# Redesigning a nanobody against a bacterial PDZ domain

The target is a PDZ domain-containing protein from Desulfobulbaceae: MGLALQELTSELAKQFGYDKGQGILITQITPNSPADSVGIQAGQLIEEVNRVRVHSVADLKKAVKKGKNPNQLLLRIRAGEYSKYVVLRIEK

The starting template is a nanobody, numbered sequentially from its first residue: QVQLQESGGGLVQAGGSLRLSCAASGNLFGIQIMGWYRQAPGKERELVASIGSDGDTNYADSVKGRFTISRDNAKNTVYLQMNSLKPEDTAVYYCAAGPLDILSLNEGRLNNPPYWGQGTQVTVSS

In silico complex, binder last:
Amino acid sequence: MGLALQELTSELAKQFGYDKGQGILITQITPNSPADSVGIQAGQLIEEVNRVRVHSVADLKKAVKKGKNPNQLLLRIRAGEYSKYVVLRIEK
Amino acid sequence: QVQLQESGGGLVQAGGSLRLSCAASGNLFGIQIMGWYRQAPGKERELVASIGSDGDTNYADSVKGRFTISRDNAKNTVYLQMNSLKPEDTAVYYCAAGPLDILSLNEGRLNNPPYWGQGTQVTVSS
């Protein structure tokens, strides 16, 4: 398991200092996983997947399908006040 | 941590119905998928049905149209309504729960779920 995620409810957005609907909350990162190696941390948000803005798990599922390369995801990650793009490699 | 308590198993005649329940308690932060596995004697444990917090469901082909999974988010409880039961449905049914991993999104699967119930026996007589 590499990168666990959860819907950003209004309660969680307030708790973590985010806006309602801002993205998908990252809840857990497996040590030594691809997500760990690119510096993703629990408490950060996924804002985009494959250049598609995501506000729900349903949005995220659709956005994953739009990628040209099924073995990787382009993620926009909100870390504190700033966002960054990272590439997450998917192993088969 | 997380405790899962199944109920509703038992003995039923073929063609009958049972409803399984699984109540989750403890620290449920990050728990996004709940579901049911089953294991028949001499067989590997297999996914029967799963449901995400968003209501998205997944079913094994062998139970589609006969079983319905649902959840009550306020009670942290999932239900498996099992209709038109067959002798081959006989197994120990396990509730399982875990996070939604980005690598498994499109399958709706509980890949290596960290939390399991003790199991409840379902026996379908012919």
């Amino acid at each position: 398991m590499g990168l666990a995620l959860q819907e950003l409810t209004s309660e969680l957005a307030k708790q973590f200092g985010y806006d309602k609907g801002q993205g998908i909350l990252i809840t857990q990162i497996t040590p030594n996983s691809p997500a760990d190696s690119v510096g993703i941390q629990a408490g950060q948000l996924i804002e985009e997947v494959n250049r598609v803005r995501v506000h729900s798990v349903a949005d995220l599922k659709k956005a994953v399908k739009k990628g040209k390369n099924p073995n990787q995801l382009l993620l926009r990650i909100r870390a504190g006040e700033y966002s960054k793009y990272v590439v997450l490699r998917i192993e088969k | 941590q997380v405790q899962l308590q199944e109920s509703g198993g038992g003995l039923v005649q073929a063609g009958g119905s049972l409803r399984l329940s699984c109540a989750a308690s403890g620290n449920l932060f990050g728990i996004q998928i709940m579901g049911w596995y089953r294991q028949a004697p001499g067989k590997e444990r297999e996914l029967v049905a799963s449901i995400g917090s968003d209501g998205d469901t997944n079913y094994a082909d062998s139970v589609k149209g006969r079983f319905t999974i649902s959840r009550d988010n306020a009670k942290n409880t999932v239900y498996l309504q099992m209709n038109s039961l067959k002798p081959e449905d006989t197994a120990v049914y396990y509730c399982a729960a875990g996070p939604l991993d980005i690598l498994s999104l499109n399958e709706g699967r509980l890949n290596n779920p960290p939390y399991w119930g003790q199991g409840t026996q379902v026996t379908v007589s012919s």

Every structure and every binding outcome below was computed, and nothing was measured at the bench.

## L100V/L103I

This variant, with both mutations in CDR3, was predicted to lose a great deal of affinity, so the template stayed as it was. The template's L100 packed on the target's L5 and paired with it backbone to backbone, while its L103 packed on the target's I90. With V100 and I103, the model could not place the binder with confidence. Valine's smaller side chain may have covered L5 less well, but the paired mutations can't be separated.

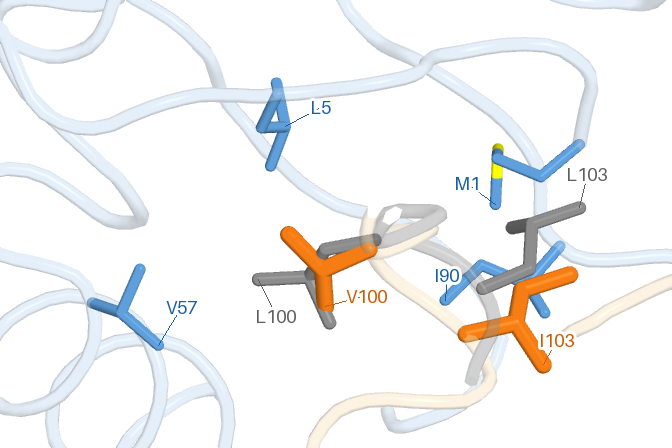
Close-up of L100V/L103I near the target's M1, L5, V57 and I90, with old side chains in gray, new ones in orange and target residues in blue. Only one of the repeated predictions is pictured each time, with dashes for its possible hydrogen bonds; the text goes by what most predictions agree on, which may be fewer bonds.

## G30R

Predicted affinity decreased sharply with this single CDR1 mutation, and the template was kept. G30 has no side chain, and its backbone hydrogen-bonded to the target's Q6. Arginine put a long, charged side chain at that spot, and no trustworthy pose came back. Crowding is the likely reason.

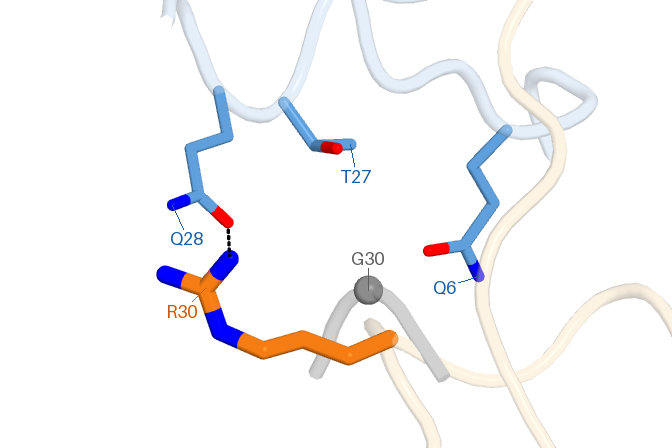
Close-up of G30R beside the target's Q6, T27 and Q28.

## Q32K/L100W

This pair, one mutation in CDR1 and one in CDR3, was also expected to reduce affinity greatly, and was dropped. Q32 had packed on the target's Q6, and L100 on the target's L5. Neither contact could be traced in the variant, whose placement was uncertain. Tryptophan is much bulkier than leucine and may not have fitted against L5, though K32 could share the blame.

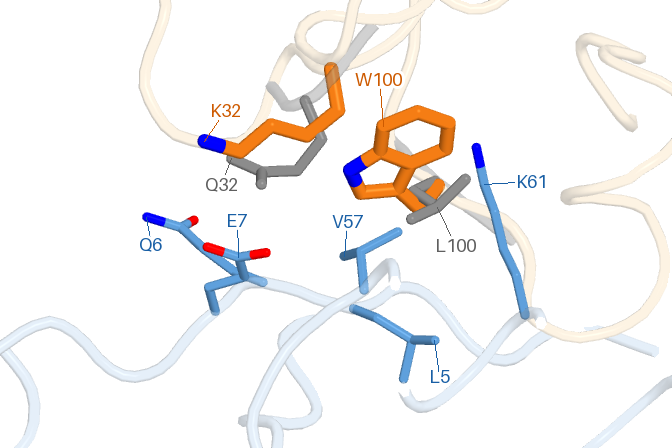
Close-up of Q32K/L100W with the target's L5, Q6, E7, V57 and K61.

## F29Y/N106D

Predicted affinity increased, and this variant became the new template. In CDR1, F29 had packed on the target's L12, F16, L25 and T27. Y29 kept all of these except F16. In CDR3, N106 had only grazed the target's K65, and D106 made no lasting contact. Tyrosine keeps the aromatic ring while adding a polar hydroxyl, which may suit a pocket that mixes greasy residues with a threonine. The gain belongs to the pair, since neither mutation was tested alone.

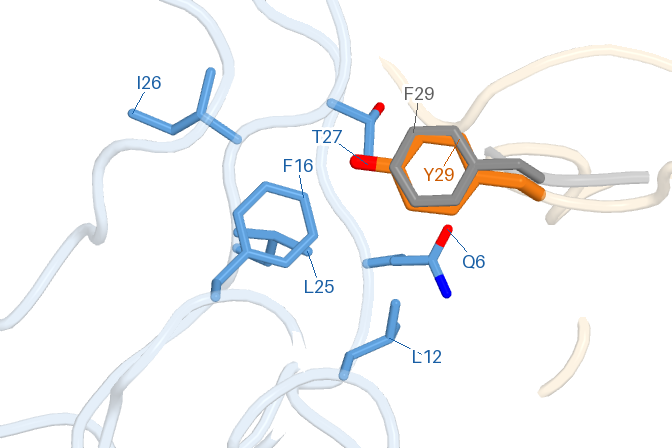
Close-up of F29Y among the target's Q6, L12, F16, L25, I26 and T27.

## G30N/L105Y

On the new template, this variant was predicted to bind far more weakly, and it was not carried forward. The backbone of G30 still bonded to the target's Q6, and L105 in CDR3 packed on the target's L60, K61 and V64. The model lost confidence in the whole arrangement once N30 and Y105 were in place. As with arginine, a side chain at position 30 may have been one too many, but the larger, more polar Y105 is also a suspect.

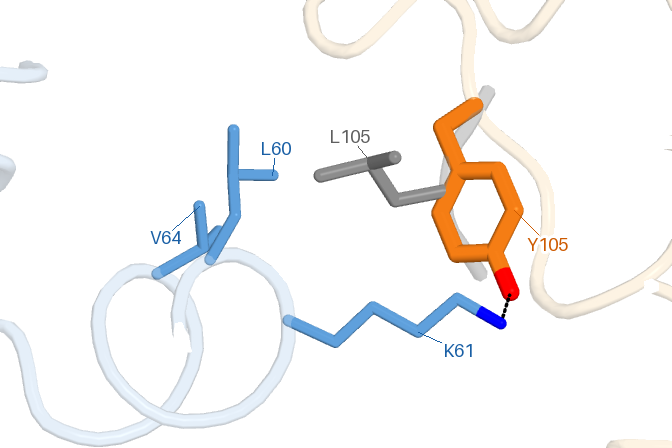
Close-up of L105Y against the target's L60, K61 and V64.

## P99I

Predicted affinity decreased, plainly but not drastically, so the template held. P99 opens the contact stretch of CDR3 and packed on the target's A4. I99 packed on A4 as well, so the contacts don't account for the loss. One possibility is that the loop missed proline's rigidity.

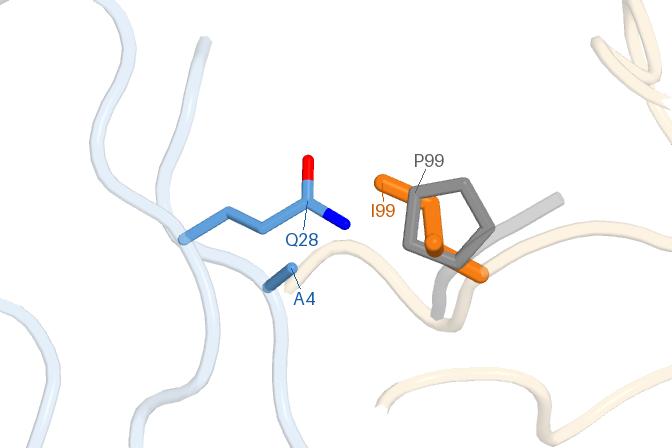
Close-up of P99I next to the target's A4 and Q28.

## G30L/I102V

This combination was expected to reduce affinity greatly, and the template did not change. I102, in the middle of CDR3, paired with the backbone of the target's L3 and packed on its L3, L5, L73 and L75. V102 is one carbon smaller, and L30 added a greasy side chain where there had been none. The binder's position became unreliable, and either mutation could be responsible.

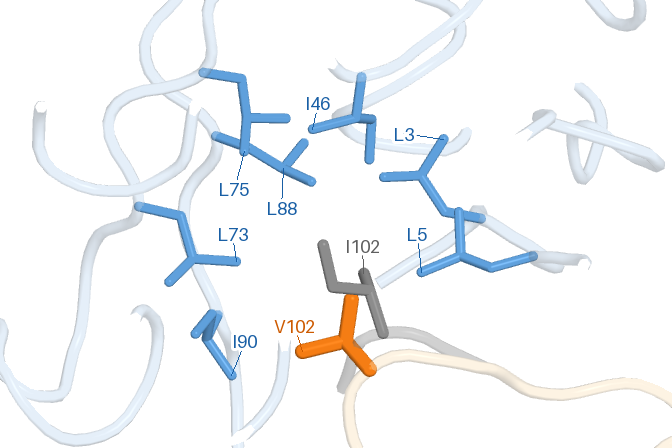
Close-up of I102V with the target's L3, L5, I46, L73, L75, L88 and I90.

## G30A/L100I

Here too predicted affinity fell steeply, and the variant was set aside. Alanine is the smallest side chain that can replace glycine's hydrogen, and isoleucine is the same size as leucine but branches closer to the backbone. Even so, the model found no firm position in which G30's bond to the target's Q6 or L100's packing on L5 could be checked. Shape, rather than size alone, may matter at one or both positions.

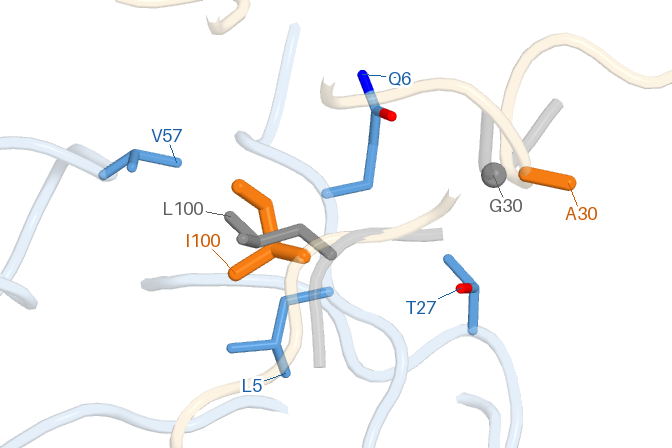
Close-up of G30A/L100I with the target's L5, Q6, T27 and V57.

## G30A/L100V

Swapping in valine at position 100 alongside the same A30 brought another large predicted loss, and the template remained. The contacts at stake were again the backbone bond to the target's Q6 and the pairing and packing on its L5. The pose was again too uncertain to read. V100 had also appeared in a losing pair before, with G30 intact, which makes it a suspect without convicting it.

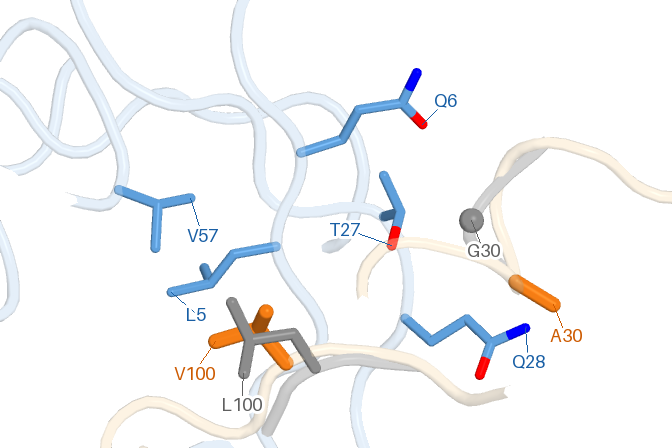
Close-up of G30A/L100V with the target's L5, Q6, T27, Q28 and V57.

## I102A/L103K

Predicted affinity dropped heavily for this CDR3 pair, which was rejected. The template's I102 filled a greasy patch formed by the target's L3, L5, L73 and L75, and L103 packed on its M1 and I90. Alanine would leave much of that patch uncovered, and lysine would bring a charge to nonpolar neighbors. Either could explain why no convincing complex emerged.

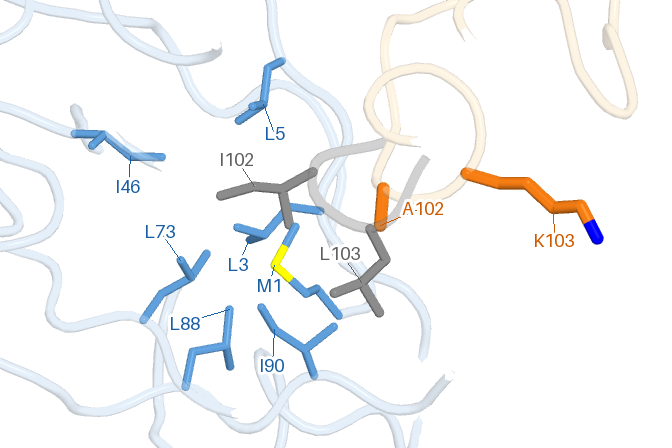
Close-up of I102A/L103K with the target's M1, L3, L5, I46, L73, L88 and I90.

## Q32M/I102V

This variant was likewise predicted to be much weaker, and the template was retained. Q32 packed on the target's Q6, a polar partner that the greasy M32 may suit less well. V102 again offered less bulk to the target's leucines. The interface could not be modelled with confidence, so the two effects stay tangled.

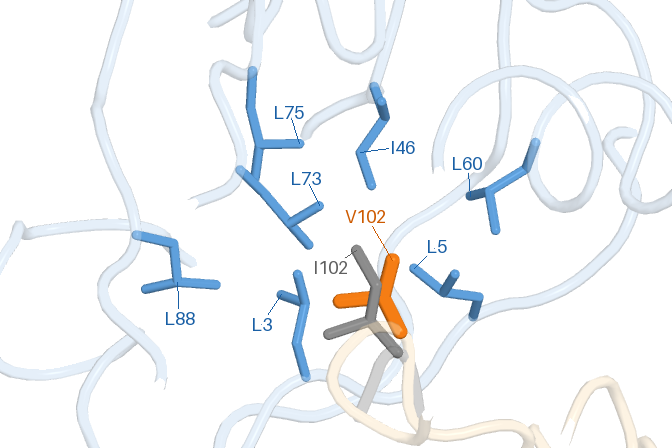
Close-up of I102V with the target's L3, L5, I46, L60, L73, L75 and L88.

## Y29H/L103S

A large decrease in predicted affinity followed, and the variant went no further. Y29 packed on the target's L12, L25 and T27, and L103 on its M1 and I90. Histidine has a smaller, more polar ring, and serine is small and polar. Both probably gave up nonpolar contact, though the pose was too doubtful to show it.

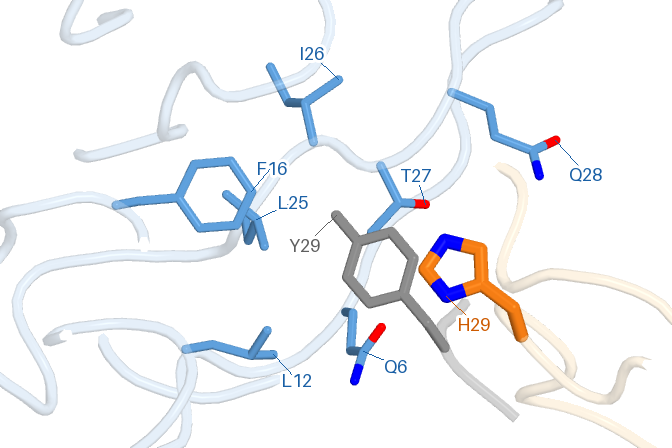
Close-up of Y29H with the target's Q6, L12, F16, L25, I26, T27 and Q28.

## I102L

Tested alone, this mutation was expected to reduce affinity, though less severely than the pairs at this position, and the template stood. L102 kept the backbone pairing with the target's L3 and packed on L3, L5 and L73, but exchanged L75 for L60. Elsewhere, the binder's Y29 no longer packed on L25, and D101 lost its hydrogen bond to the backbone of L3. Leucine matches isoleucine in size but not in shape, which may have shifted the loop.

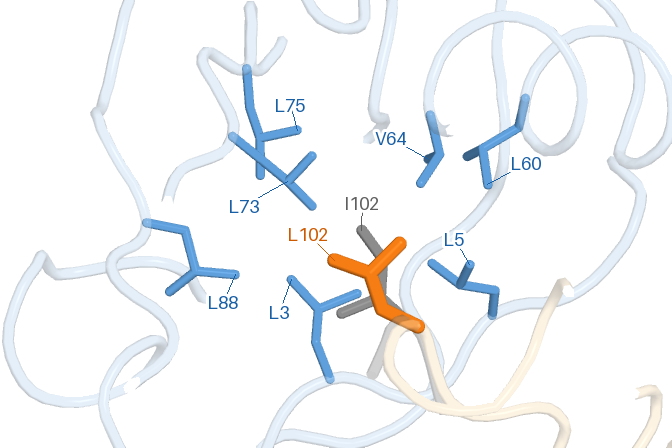
Close-up of I102L with the target's L3, L5, L60, V64, L73, L75 and L88.

## N111D

Predicted affinity increased, and this variant became the template. Neither N111 nor D111, late in CDR3, held any steady contact with the target, so any benefit would have to be indirect. The backbones of L28 and I31 gained hydrogen bonds to the target's Q6, and Y29 gained one to the backbone of T27. In exchange, Q32, P99 and L100 lost packing on Q6, A4 and L5. The contacts don't show how a distant added charge would cause this.

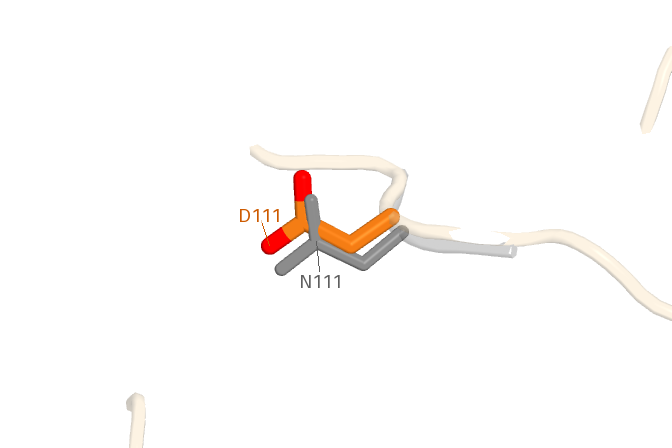
Close-up of N111D, with the old binder laid onto the new pose and no target residue near enough to be drawn.

## S53N/I102T

This pair was predicted to cost a great deal of affinity, so the template was unchanged. S53 in CDR2 had only brushed the target's E7, whereas I102 was buried among its L3, L5, L73 and L88. Threonine is smaller and carries a hydroxyl, a likely poor match for those leucines. No reliable pose was found, and N53 was never tested separately.

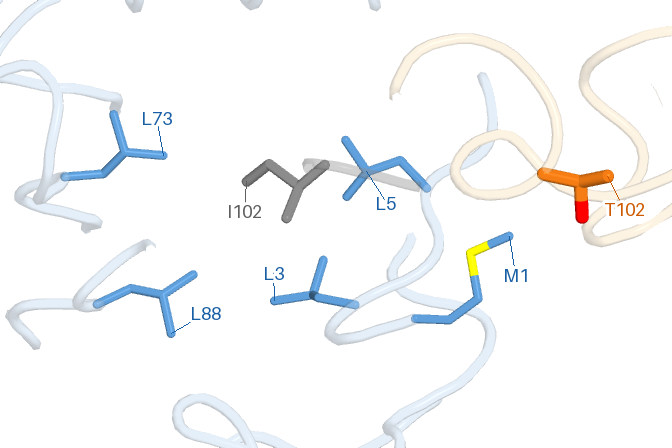
Close-up of I102T, laid onto the earlier design's pose, with the target's M1, L3, L5, L73 and L88.

## P99V

Predicted affinity decreased sharply, and the template was kept. V99 actually packed on the target's A4 more firmly than P99 had, while the backbone of L105 lost a hydrogen bond to K61. More contact at A4 clearly didn't help. As with I99, losing proline's rigidity is a plausible cause, not a proven one.

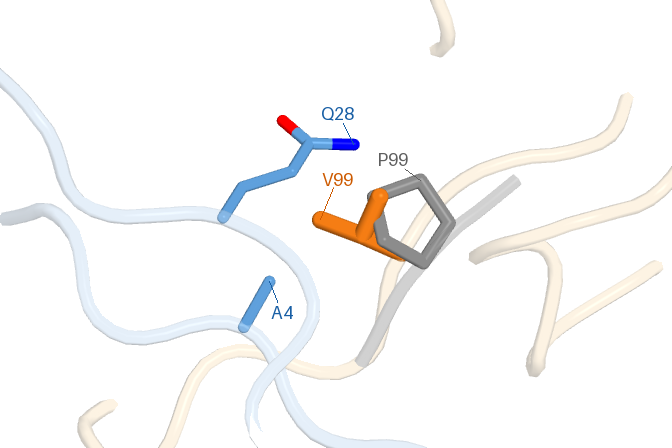
Close-up of P99V beside the target's A4 and Q28.

## Q32D/E107T

This variant was expected to enhance affinity, and it became the template. Q32 had hydrogen-bonded to the backbone of the target's E7. D32 kept that bond and packed on Q6, but set a negative charge near E7's own. In CDR3, E107 had also sat near E7 while forming a salt bridge with K61, and T107 touched nothing steadily. Removing E107's charge may have offset the one added at D32. The backbone bond from L105 to K61 disappeared here too, so its loss need not be fatal.

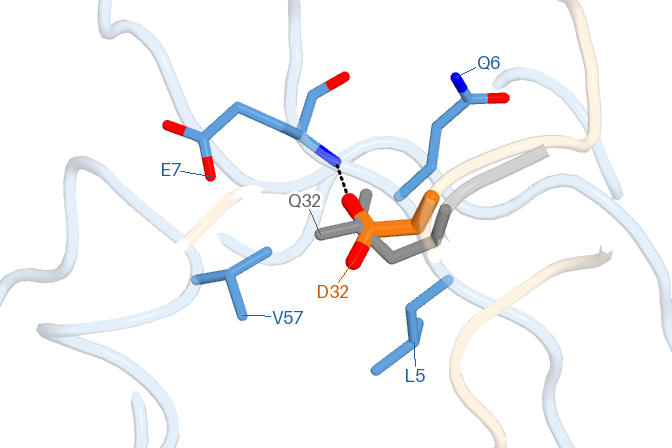
Close-up of Q32D with the target's L5, Q6, E7 and V57.

## D32M/D56W

Predicted affinity fell a long way, and the template stayed. M32 still packed on the target's Q6 but lost the hydrogen bond to the backbone of E7. In CDR2, D56 had formed a salt bridge with K61, which W56 replaced with packing alone. Y29 also lost its packing on F16 and L25. Giving up charge opposite a lysine is a reasonable explanation, but the mutations came together.

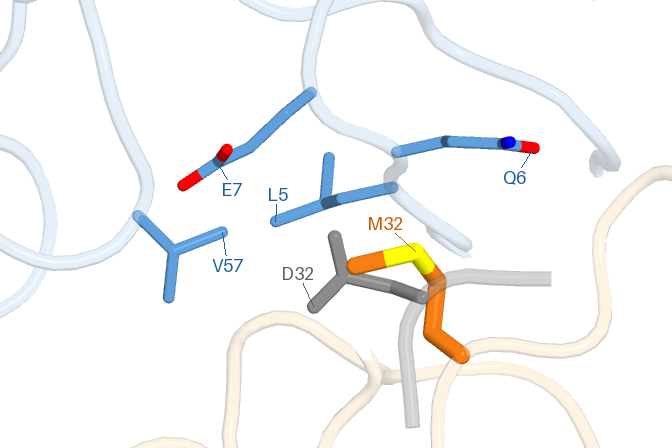
Close-up of D32M with the target's L5, Q6, E7 and V57.

## The best design

The best prediction was the Q32D/E107T variant, which also carries F29Y, N106D and N111D. Its predicted affinity is far above that of the starting nanobody: QVQLQESGGGLVQAGGSLRLSCAASGNLYGIDIMGWYRQAPGKERELVASIGSDGDTNYADSVKGRFTISRDNAKNTVYLQMNSLKPEDTAVYYCAAGPLDILSLDTGRLDNPPYWGQGTQVTVSS

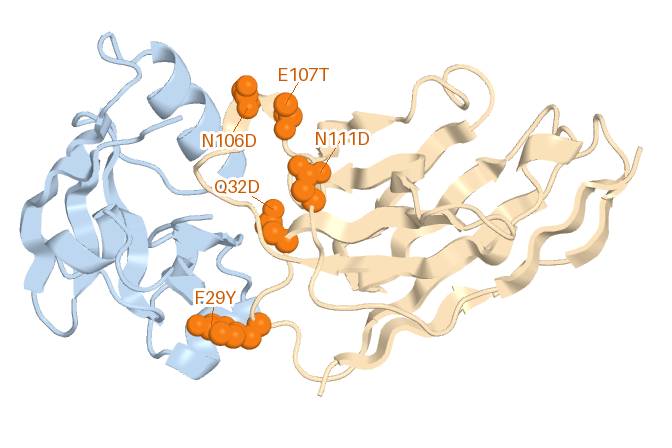
The whole final complex, with the target in pale blue, the binder in pale orange and the side chains that differ from the start as orange spheres.

## What this target wants from a binder

The predictions favor a CDR3 that pairs with the target's L3 and L5 through the backbones of I102 and L100. Position 102 wants isoleucine: leucine alone was worse, and valine, alanine and threonine all failed in pairs. Leucine is the safe choice at 100 and 103, and probably at 105, though their replacements were only tested in combination. P99 should stay, since both isoleucine and valine hurt on their own.

In CDR1, position 29 favors an aromatic side chain against L12, F16, L25 and T27, with tyrosine the best supported. Position 30 should remain glycine: arginine failed alone, and every other replacement failed in company. At 32, aspartate did well alongside E107T, while lysine and methionine appeared only in losing pairs.

In CDR2, acidic side chains at 54 and 56 suit the target's K61, though only 56 was ever changed, and not alone. Avoid crowding position 30, shrinking or reshaping I102, and putting polar or charged groups against the target's greasy patches. N111D is a reminder that a residue touching nothing can still shift the prediction, for reasons the contacts don't reveal.